Designing a minibinder against Rhodopirellula thioredoxin

A tryptophan on one of the target's β-strands is the landmark of this site on Rhodopirellula thioredoxin. Arginines flank it in the sequence, and the site extends across a tyrosine and several aliphatic side chains to a helix. Every structure here is computed, and each effect on binding comes from a calculation rather than an experiment.

The target sequence: MEEDKPLMVVVGAPWCPACETLKKTTIANMQNSGELDGVSVALVDRDAEPELAKTLMENEKMIPQIILYSKTEDGRWSRRKLTGYQPVQPVRSLIKRVTATLGRG

The starting binder, a 93-residue miniprotein: GGEEEEEYRSLGSSLTTFEEVERFLEEIVRMPPSEIEIALLRVNANEVVLIIRVRKGNKRYQGIFRLPASSERRLRSSIRRVRRARRILRRLQ

In silico complex, binder last:
Amino acid sequence: MEEDKPLMVVVGAPWCPACETLKKTTIANMQNSGELDGVSVALVDRDAEPELAKTLMENEKMIPQIILYSKTEDGRWSRRKLTGYQPVQPVRSLIKRVTATLGRG
Amino acid sequence: GGEEEEEYRSLGSSLTTFEEVERFLEEIVRMPPSEIEIALLRVNANEVVLIIRVRKGNKRYQGIFRLPASSERRLRSSIRRVRRARRILRRLQ
Repeated sequence: MEEDKPLMVVVGAPWCPACETLKKTTIANMQNSGELDGVSVALVDRDAEPELAKTLMENEKMIPQIILYSKTEDGRWSRRKLTGYQPVQPVRSLIKRVTATLGRG
Repeated sequence: GGEEEEEYRSLGSSLTTFEEVERFLEEIVRMPPSEIEIALLRVNANEVVLIIRVRKGNKRYQGIFRLPASSERRLRSSIRRVRRARRILRRLQ
């Protein structure tokens, strides 16, 4: 049932103030408001999981990163990424674009 | 700074159990020197997500598979084994 649910990955590190702010304000606020109920969210510590982080970050080395995976109508996987601290508005817009597409399908 | 977007072709597999994943990972160990990346993510108390990427030339393939969180420990062990085996094969070249 939830196989096509978008996957959001937040890559950061505990020593990174922008990463902690992103997690504690933007992500937490959206979780508490229910905006992330239709999205699977995983938090990744780059230093604790270096091979995982390398896979997720690809060529970009800056943290934090927000990476959203979603299935397109033709069965491909879309990967959308925001780099650096993000307030709620850009993240909300990203999710709405993806979930509006899923809602049509 | 705008948004980045990329797309991946589907791997074409359906992997929903540890046993299916284990068999697929054994195939990955034998693959030629393609770029293969594996990520396992905990998403909540009930689910983990497995991401497998294969790059062949300029084409990129990805599968994202949801599995029970009860499989997480076994999955992490298997992924470490695959990574170790491929690292050893690379040194023998």

The binder's first strand pairs with the target's strand through backbone hydrogen bonds to target W77, R79 and K81. Its other three strands face target L7, Y69, W77 and the helix carrying L52 and T55. Mutations always belong to the binder, and each variant is built on the working design, the best one so far.

1. E5Y/R60W is predicted to be neutral for binding. On the binder's first strand, Y5 rests against target S78 and R80, giving up the glutamate's hydrogen bond and salt bridge. On the fourth strand, W60 loses the salt bridge to target E58. A new salt bridge from binder E7 to target R76 may compensate. The starting binder remains the working design.

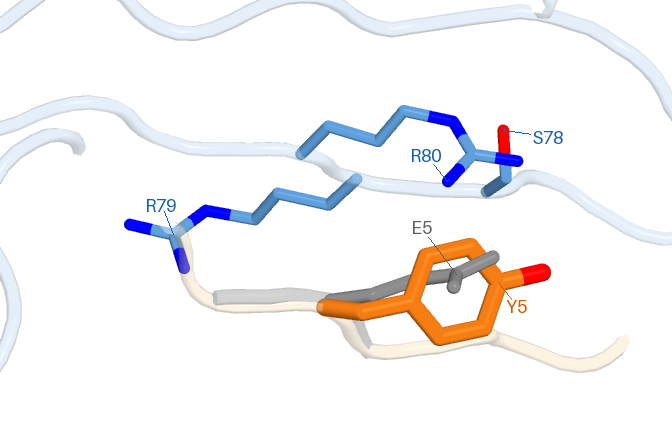
E5Y beside target S78, R79 and R80, with the old side chain gray, the new one orange and target residues blue. Each close-up shows one of several predicted models, with close polar atoms joined by dashes; the description keeps to bonds found in a majority of the models.

2. When E4D/R83K is applied, modelled contact with the target should persist essentially unchanged. The shorter D4 keeps both the backbone hydrogen bond and the salt bridge with target K81. On the binder's second helix, K83 loses the arginine's salt bridge to target E51, apparently at little cost. Neither mutation is kept.

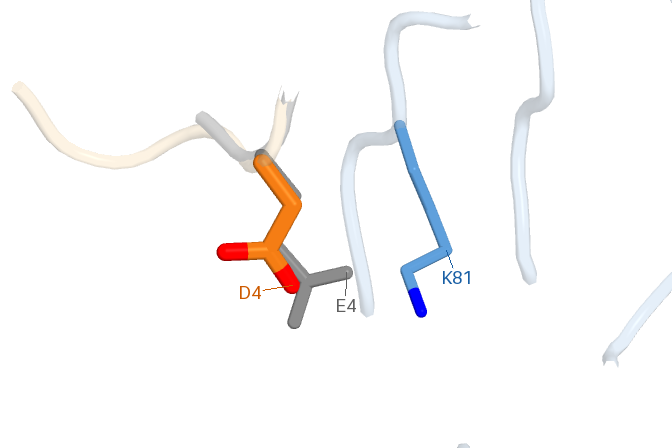
E4D with target K81.

3. Relative to the working design, E3D/R66F seems to disfavor complex formation in the model. Binder D3 still pairs with target R80 and R97 but no longer lies against L82. Binder F66, on the fourth strand, touches target S40 but cannot make the arginine's hydrogen bonds to that serine and the backbone of target E2 and K5. Either loss could matter, and both mutations are dropped.

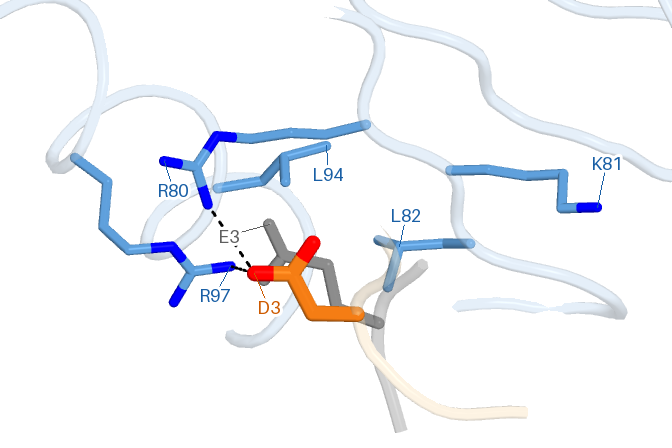
E3D among target R80, L82 and R97.

4. S10T/R76K is computed to be neutral for binding. Binder T10, on the first strand, gains a hydrogen bond to the backbone of target G75. Binder K76 loses the arginine's salt bridge to target E49, and the one from binder R83 to target E51 also goes. These changes may cancel or simply be minor, and the working design stands.

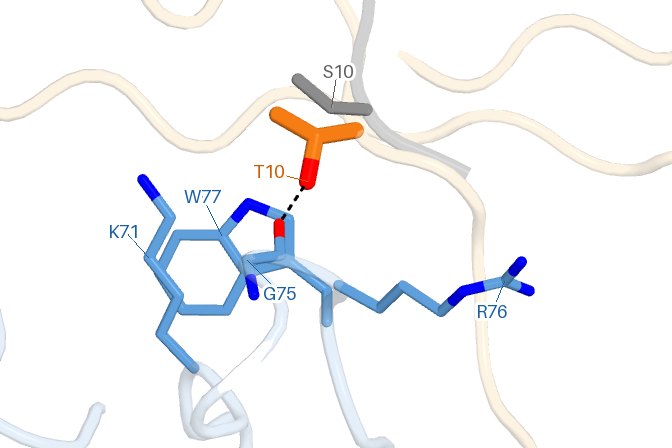
S10T near target G75, R76 and W77.

5. With Q62I, predicted contact with the target should strengthen. On the binder's fourth strand, glutamine lies against target Y69, whereas isoleucine meets both Y69 and W77. Binder I51 also reaches target L7, while binder R53 loses its hydrogen bond to target Y69. A branched hydrocarbon probably suits these aromatic rings better than a polar amide does. This variant becomes the working design.

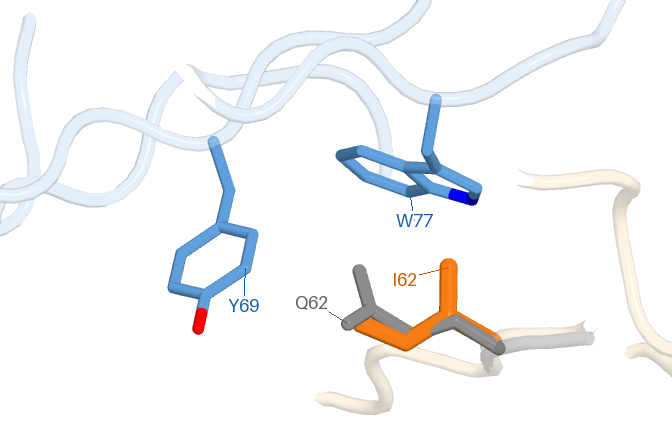
Q62I with target Y69 and W77.

6. Compared with the working design, R9V/V43K seems to disfavor the modelled complex strongly. Binder V9 removes a positive charge near target R76, which looks harmless. On the second strand, binder K43 adds a hydrogen bond to target S40, but binder V49 and I51 both lose contact with target L7. The long, charged lysine may disturb that nonpolar packing, though its effect is not isolated. The pair is discarded.

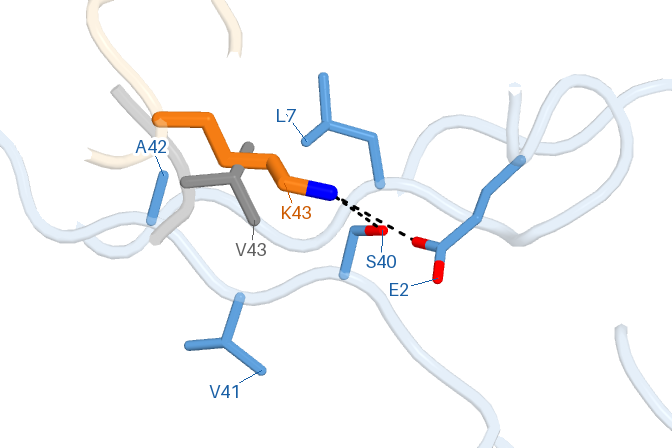
V43K near target L7, S40 and A42.

7. E4L/Y8H is predicted to be highly unfavorable for binding. Both first-strand positions keep their backbone hydrogen bonds. However, binder L4 loses the salt bridge to target K81, and binder H8, though still against target R79, loses the tyrosine's hydrogen bond to target E58. These side-chain losses may contribute, but the cost cannot be divided between them. Neither mutation is kept.

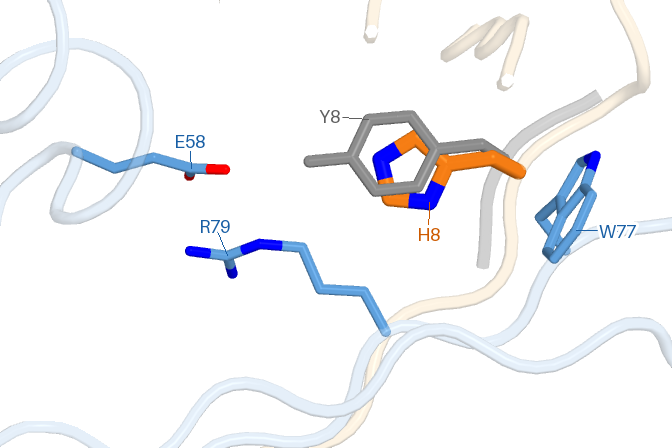
Y8H with target E58, W77 and R79.

8. When E4D is applied alone, computed contact with the target should stay about the same. This time binder D4 keeps its backbone hydrogen bond to target K81 but has no salt bridge. Losing that bridge therefore seems insufficient to explain variant 7, which shifts suspicion toward Y8H or the leucine itself. Binder E4 stays.

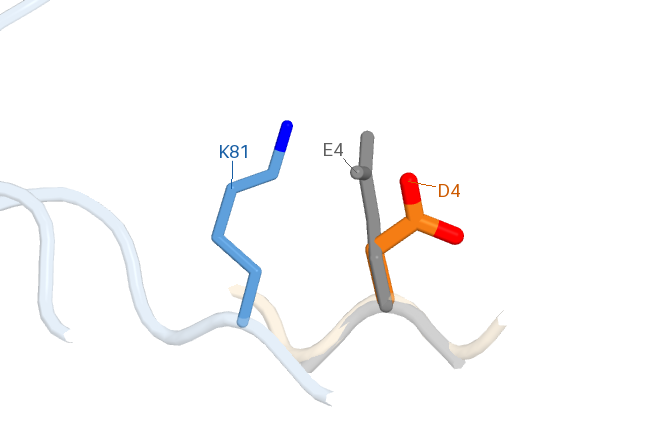
E4D beside target K81.

9. Relative to the working design, E37V seems to leave predicted complex formation unaffected. On the binder's second strand, valine still touches target T55 but gives up the glutamate's hydrogen bond to it. That bond appears dispensable, perhaps because water can satisfy the same groups. The mutation is not adopted.

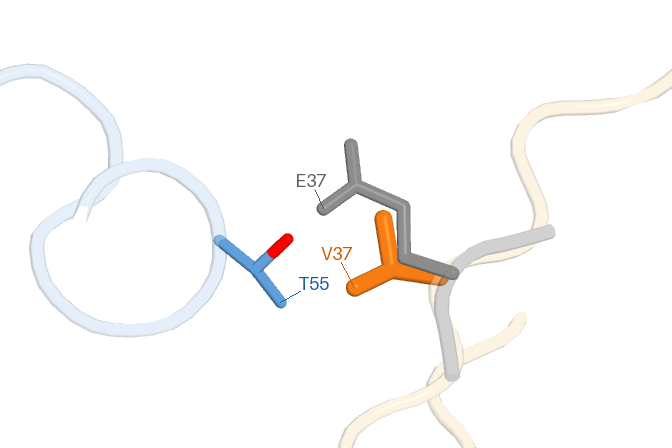
E37V with target T55.

10. E35R/A39M is predicted to be favorable for binding. Both sit on the binder's second strand, where position 35 has no lasting target contact before or after. Binder A39 only grazes the target's helix, whereas M39 settles against target L52, T55 and L56. Binder R55 also gains a salt bridge to target E58. A flexible, nonpolar methionine filling spare room is the likeliest explanation, although R35 could contribute indirectly. Both mutations join Q62I in the working design.

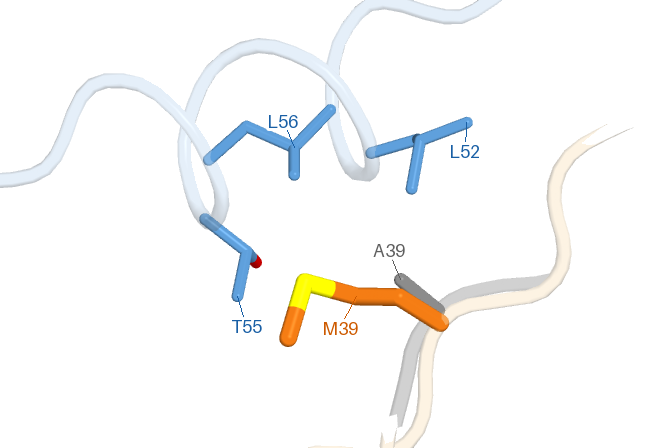
A39M with target L52, T55 and L56.

11. When R66F is applied alone, modelled contact with the target should remain much as it is. Binder R66 hydrogen-bonds to target S40 and the backbone of target E3, K5 and P6. Phenylalanine trades those bonds for packing against target K5, L7 and S40. The even exchange suggests E3D mattered in variant 3, although the surrounding design differs. The arginine stays.

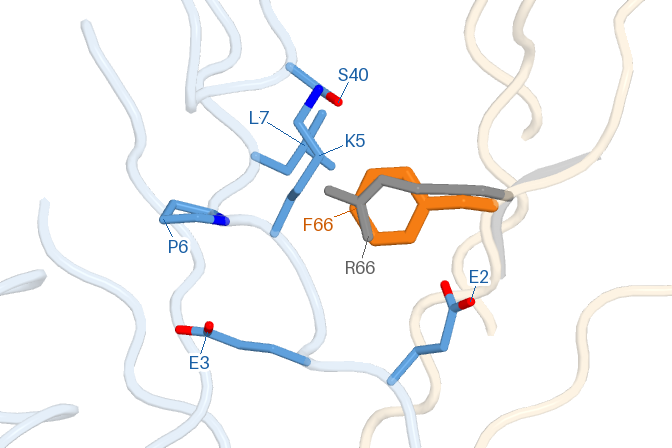
R66F among target K5, L7 and S40.

12. Against the working design, V43T/I64V seems to leave formation of the modelled complex unaffected. Binder T43, similar in shape to valine, still lies against target S40, and binder N44 gains a backbone hydrogen bond to target V41. On the fourth strand, the smaller binder V64 keeps target W77 but loses Y69. Gains and losses may balance, and neither mutation is retained.

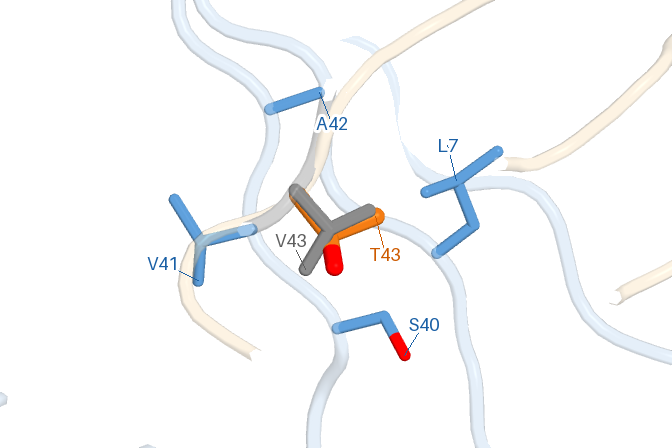
V43T near target S40, V41 and A42.

13. Y8L/M39A is computed to be unfavorable for binding. Binder L8 preserves the backbone hydrogen bond to target W77 and the packing against R79. Binder A39 gives up the methionine's hold on the target's helix and only brushes L52, while binder I51 loses target Y69. This fits the reading of variant 10, though replacing the tyrosine may also cost something. Both mutations are dropped.

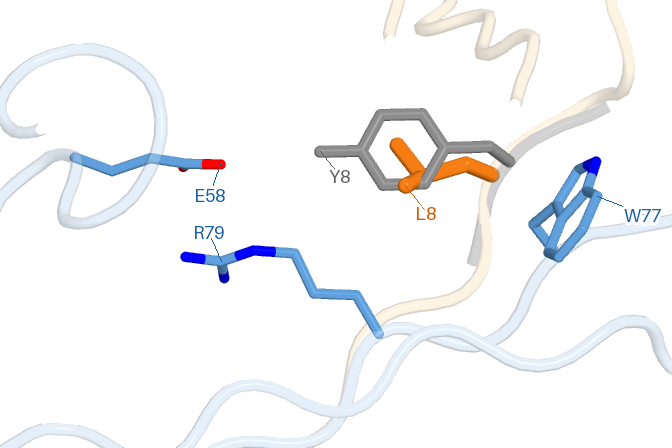
Y8L with target E58, W77 and R79.

14. With R55F/I64F, predicted contact with the target should hold roughly steady. On the third strand, binder F55 loses the salt bridge to target E58. Binder F64 reaches target L7 as well as Y69 and W77, but binder V49 loses L7 and binder I51 loses Y69. The larger ring may merely take over its neighbors' packing. The working design is unchanged.

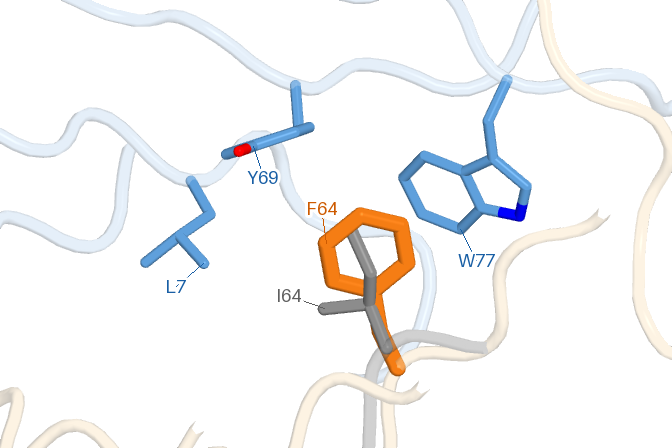
I64F among target L7, Y69 and W77.

15. Relative to the working design, R53E seems to have little effect on computed complex formation. This third-strand reversal replaces a salt bridge to target E58 with a like-charge approach and removes a hydrogen bond to the backbone of target T55. It also takes a positive charge away from target R79, which may offset the losses. Binder R53 is retained.

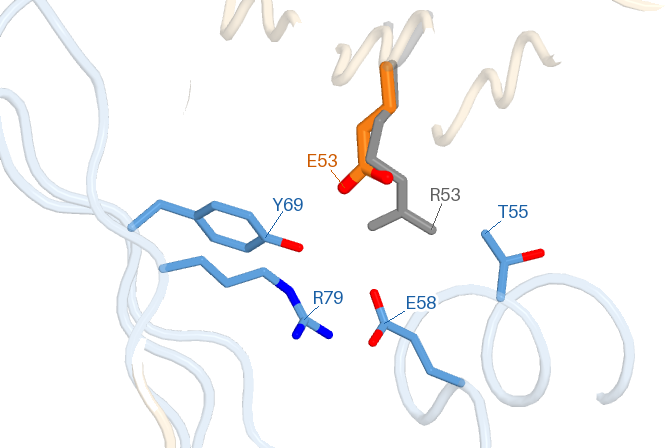
R53E near target T55, E58, Y69 and R79.

16. S13E/E37G is predicted to be neutral for binding. Binder position 13 lies in a loop and has no stable target contact with either residue. Binder G37 all but loses touch with target T55, supporting the inference from variant 9 that this side chain contributes little. Neither mutation is carried forward.

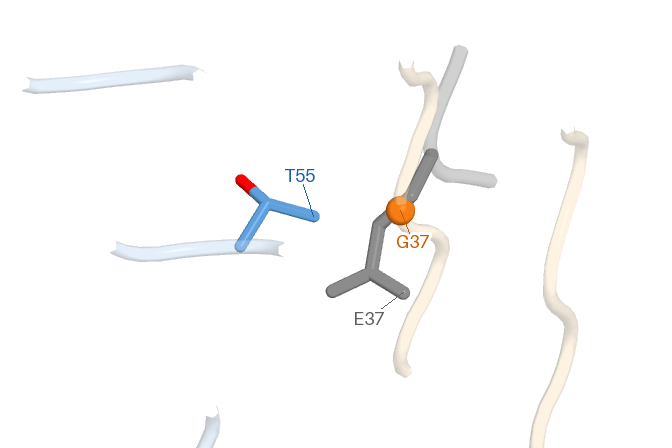
E37G beside target T55.

17. When E4R is applied, modelled contact with the target should persist at about the same strength. Binder R4 keeps the backbone hydrogen bond to target K81 and adds a salt bridge to target E60, while binder G1 pairs with the backbone of target T83. With either charge tolerated, position 4 seems to serve mainly through its backbone. The mutation is not kept.

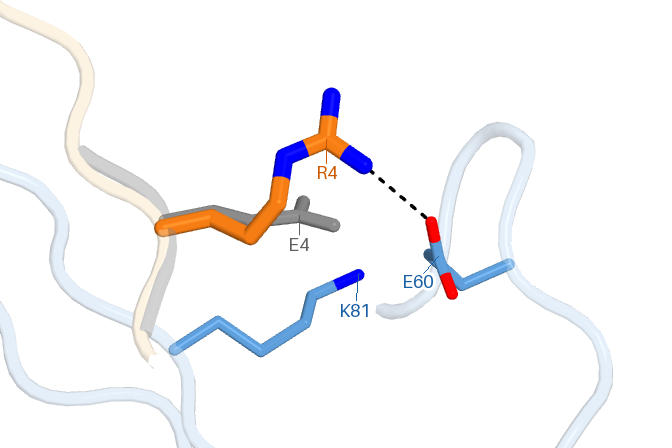
E4R with target E60 and K81.

18. Compared with the working design, L25M/R66F seems to leave predicted complex formation unaffected. Position 25, in the binder's first helix, makes no persistent target contact as leucine or methionine. Binder F66 again forfeits the arginine's hydrogen bonds and here packs only against target S40, so those bonds look dispensable in this design. The working design stands.

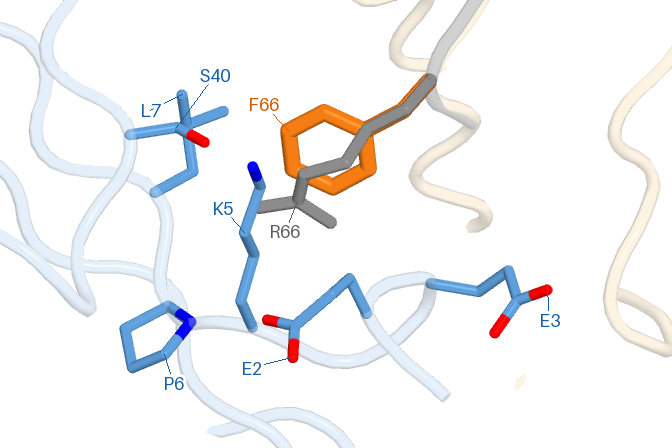
R66F near target K5, L7 and S40.

19. E3K/E6I is computed to be neutral for binding. Binder K3 loses the salt bridges to target R80 and R97 and the contact with L82. Binder I6 keeps its backbone hydrogen bond to target R79 but loses the salt bridge, while removing a negative charge near target E58. The contacts do not readily explain this tolerance, and it weakens the case against E3D alone in variant 3. Neither mutation is adopted.

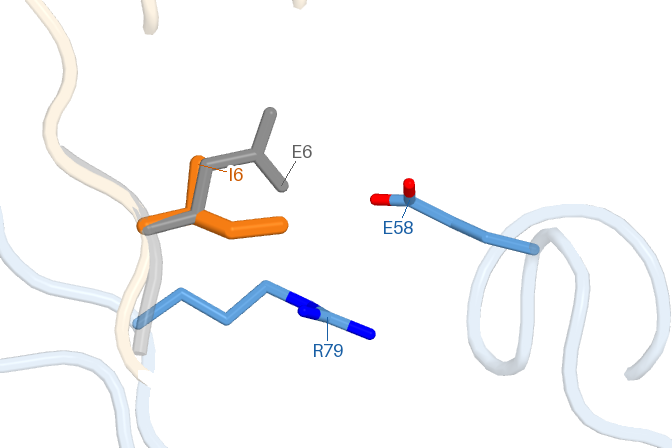
E6I with target E58 and R79.

The best design overall is variant 10, which carries E35R/A39M/Q62I and is predicted to bind far better than the starting binder, with a confidently modelled interface.

Its sequence: GGEEEEEYRSLGSSLTTFEEVERFLEEIVRMPPSRIEIMLLRVNANEVVLIIRVRKGNKRYIGIFRLPASSERRLRSSIRRVRRARRILRRLQ

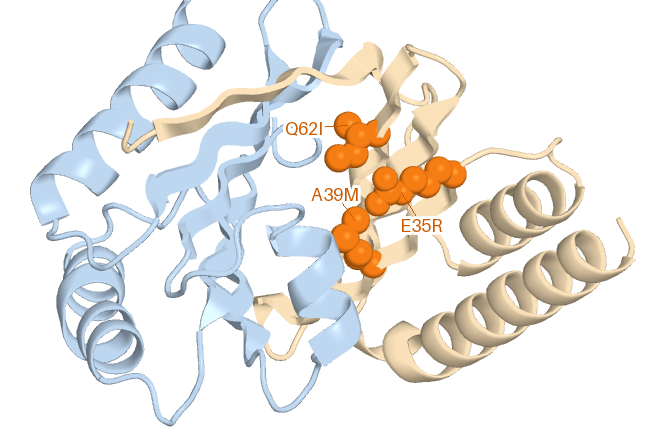
The whole final complex, with the target pale blue, the binder pale orange and side chains that differ from the start as orange spheres.

For this target, the predictions favor a paired strand backed by nonpolar packing. Binder positions 4, 6 and 8 supply backbone hydrogen bonds to target K81, R79 and W77. Isoleucine at binder position 62, against target Y69 and W77, is the clearest gain. Methionine at 39, against target L52, T55 and L56, is the probable second. Binder V49 and I51 cover target L7, and position 64 accepts valine, isoleucine or phenylalanine against target W77.

The predictions also favor keeping tyrosine at binder position 8 and a small, uncharged residue at 43. Variants with histidine or leucine at 8, or lysine at 43, all fare worse, though each carries a second mutation. Shrinking binder M39 and pairing E3D with R66F also look best avoided. Individual salt bridges and side-chain hydrogen bonds often prove exchangeable, so the model gives more reason to fill the nonpolar gaps than to add charge pairs.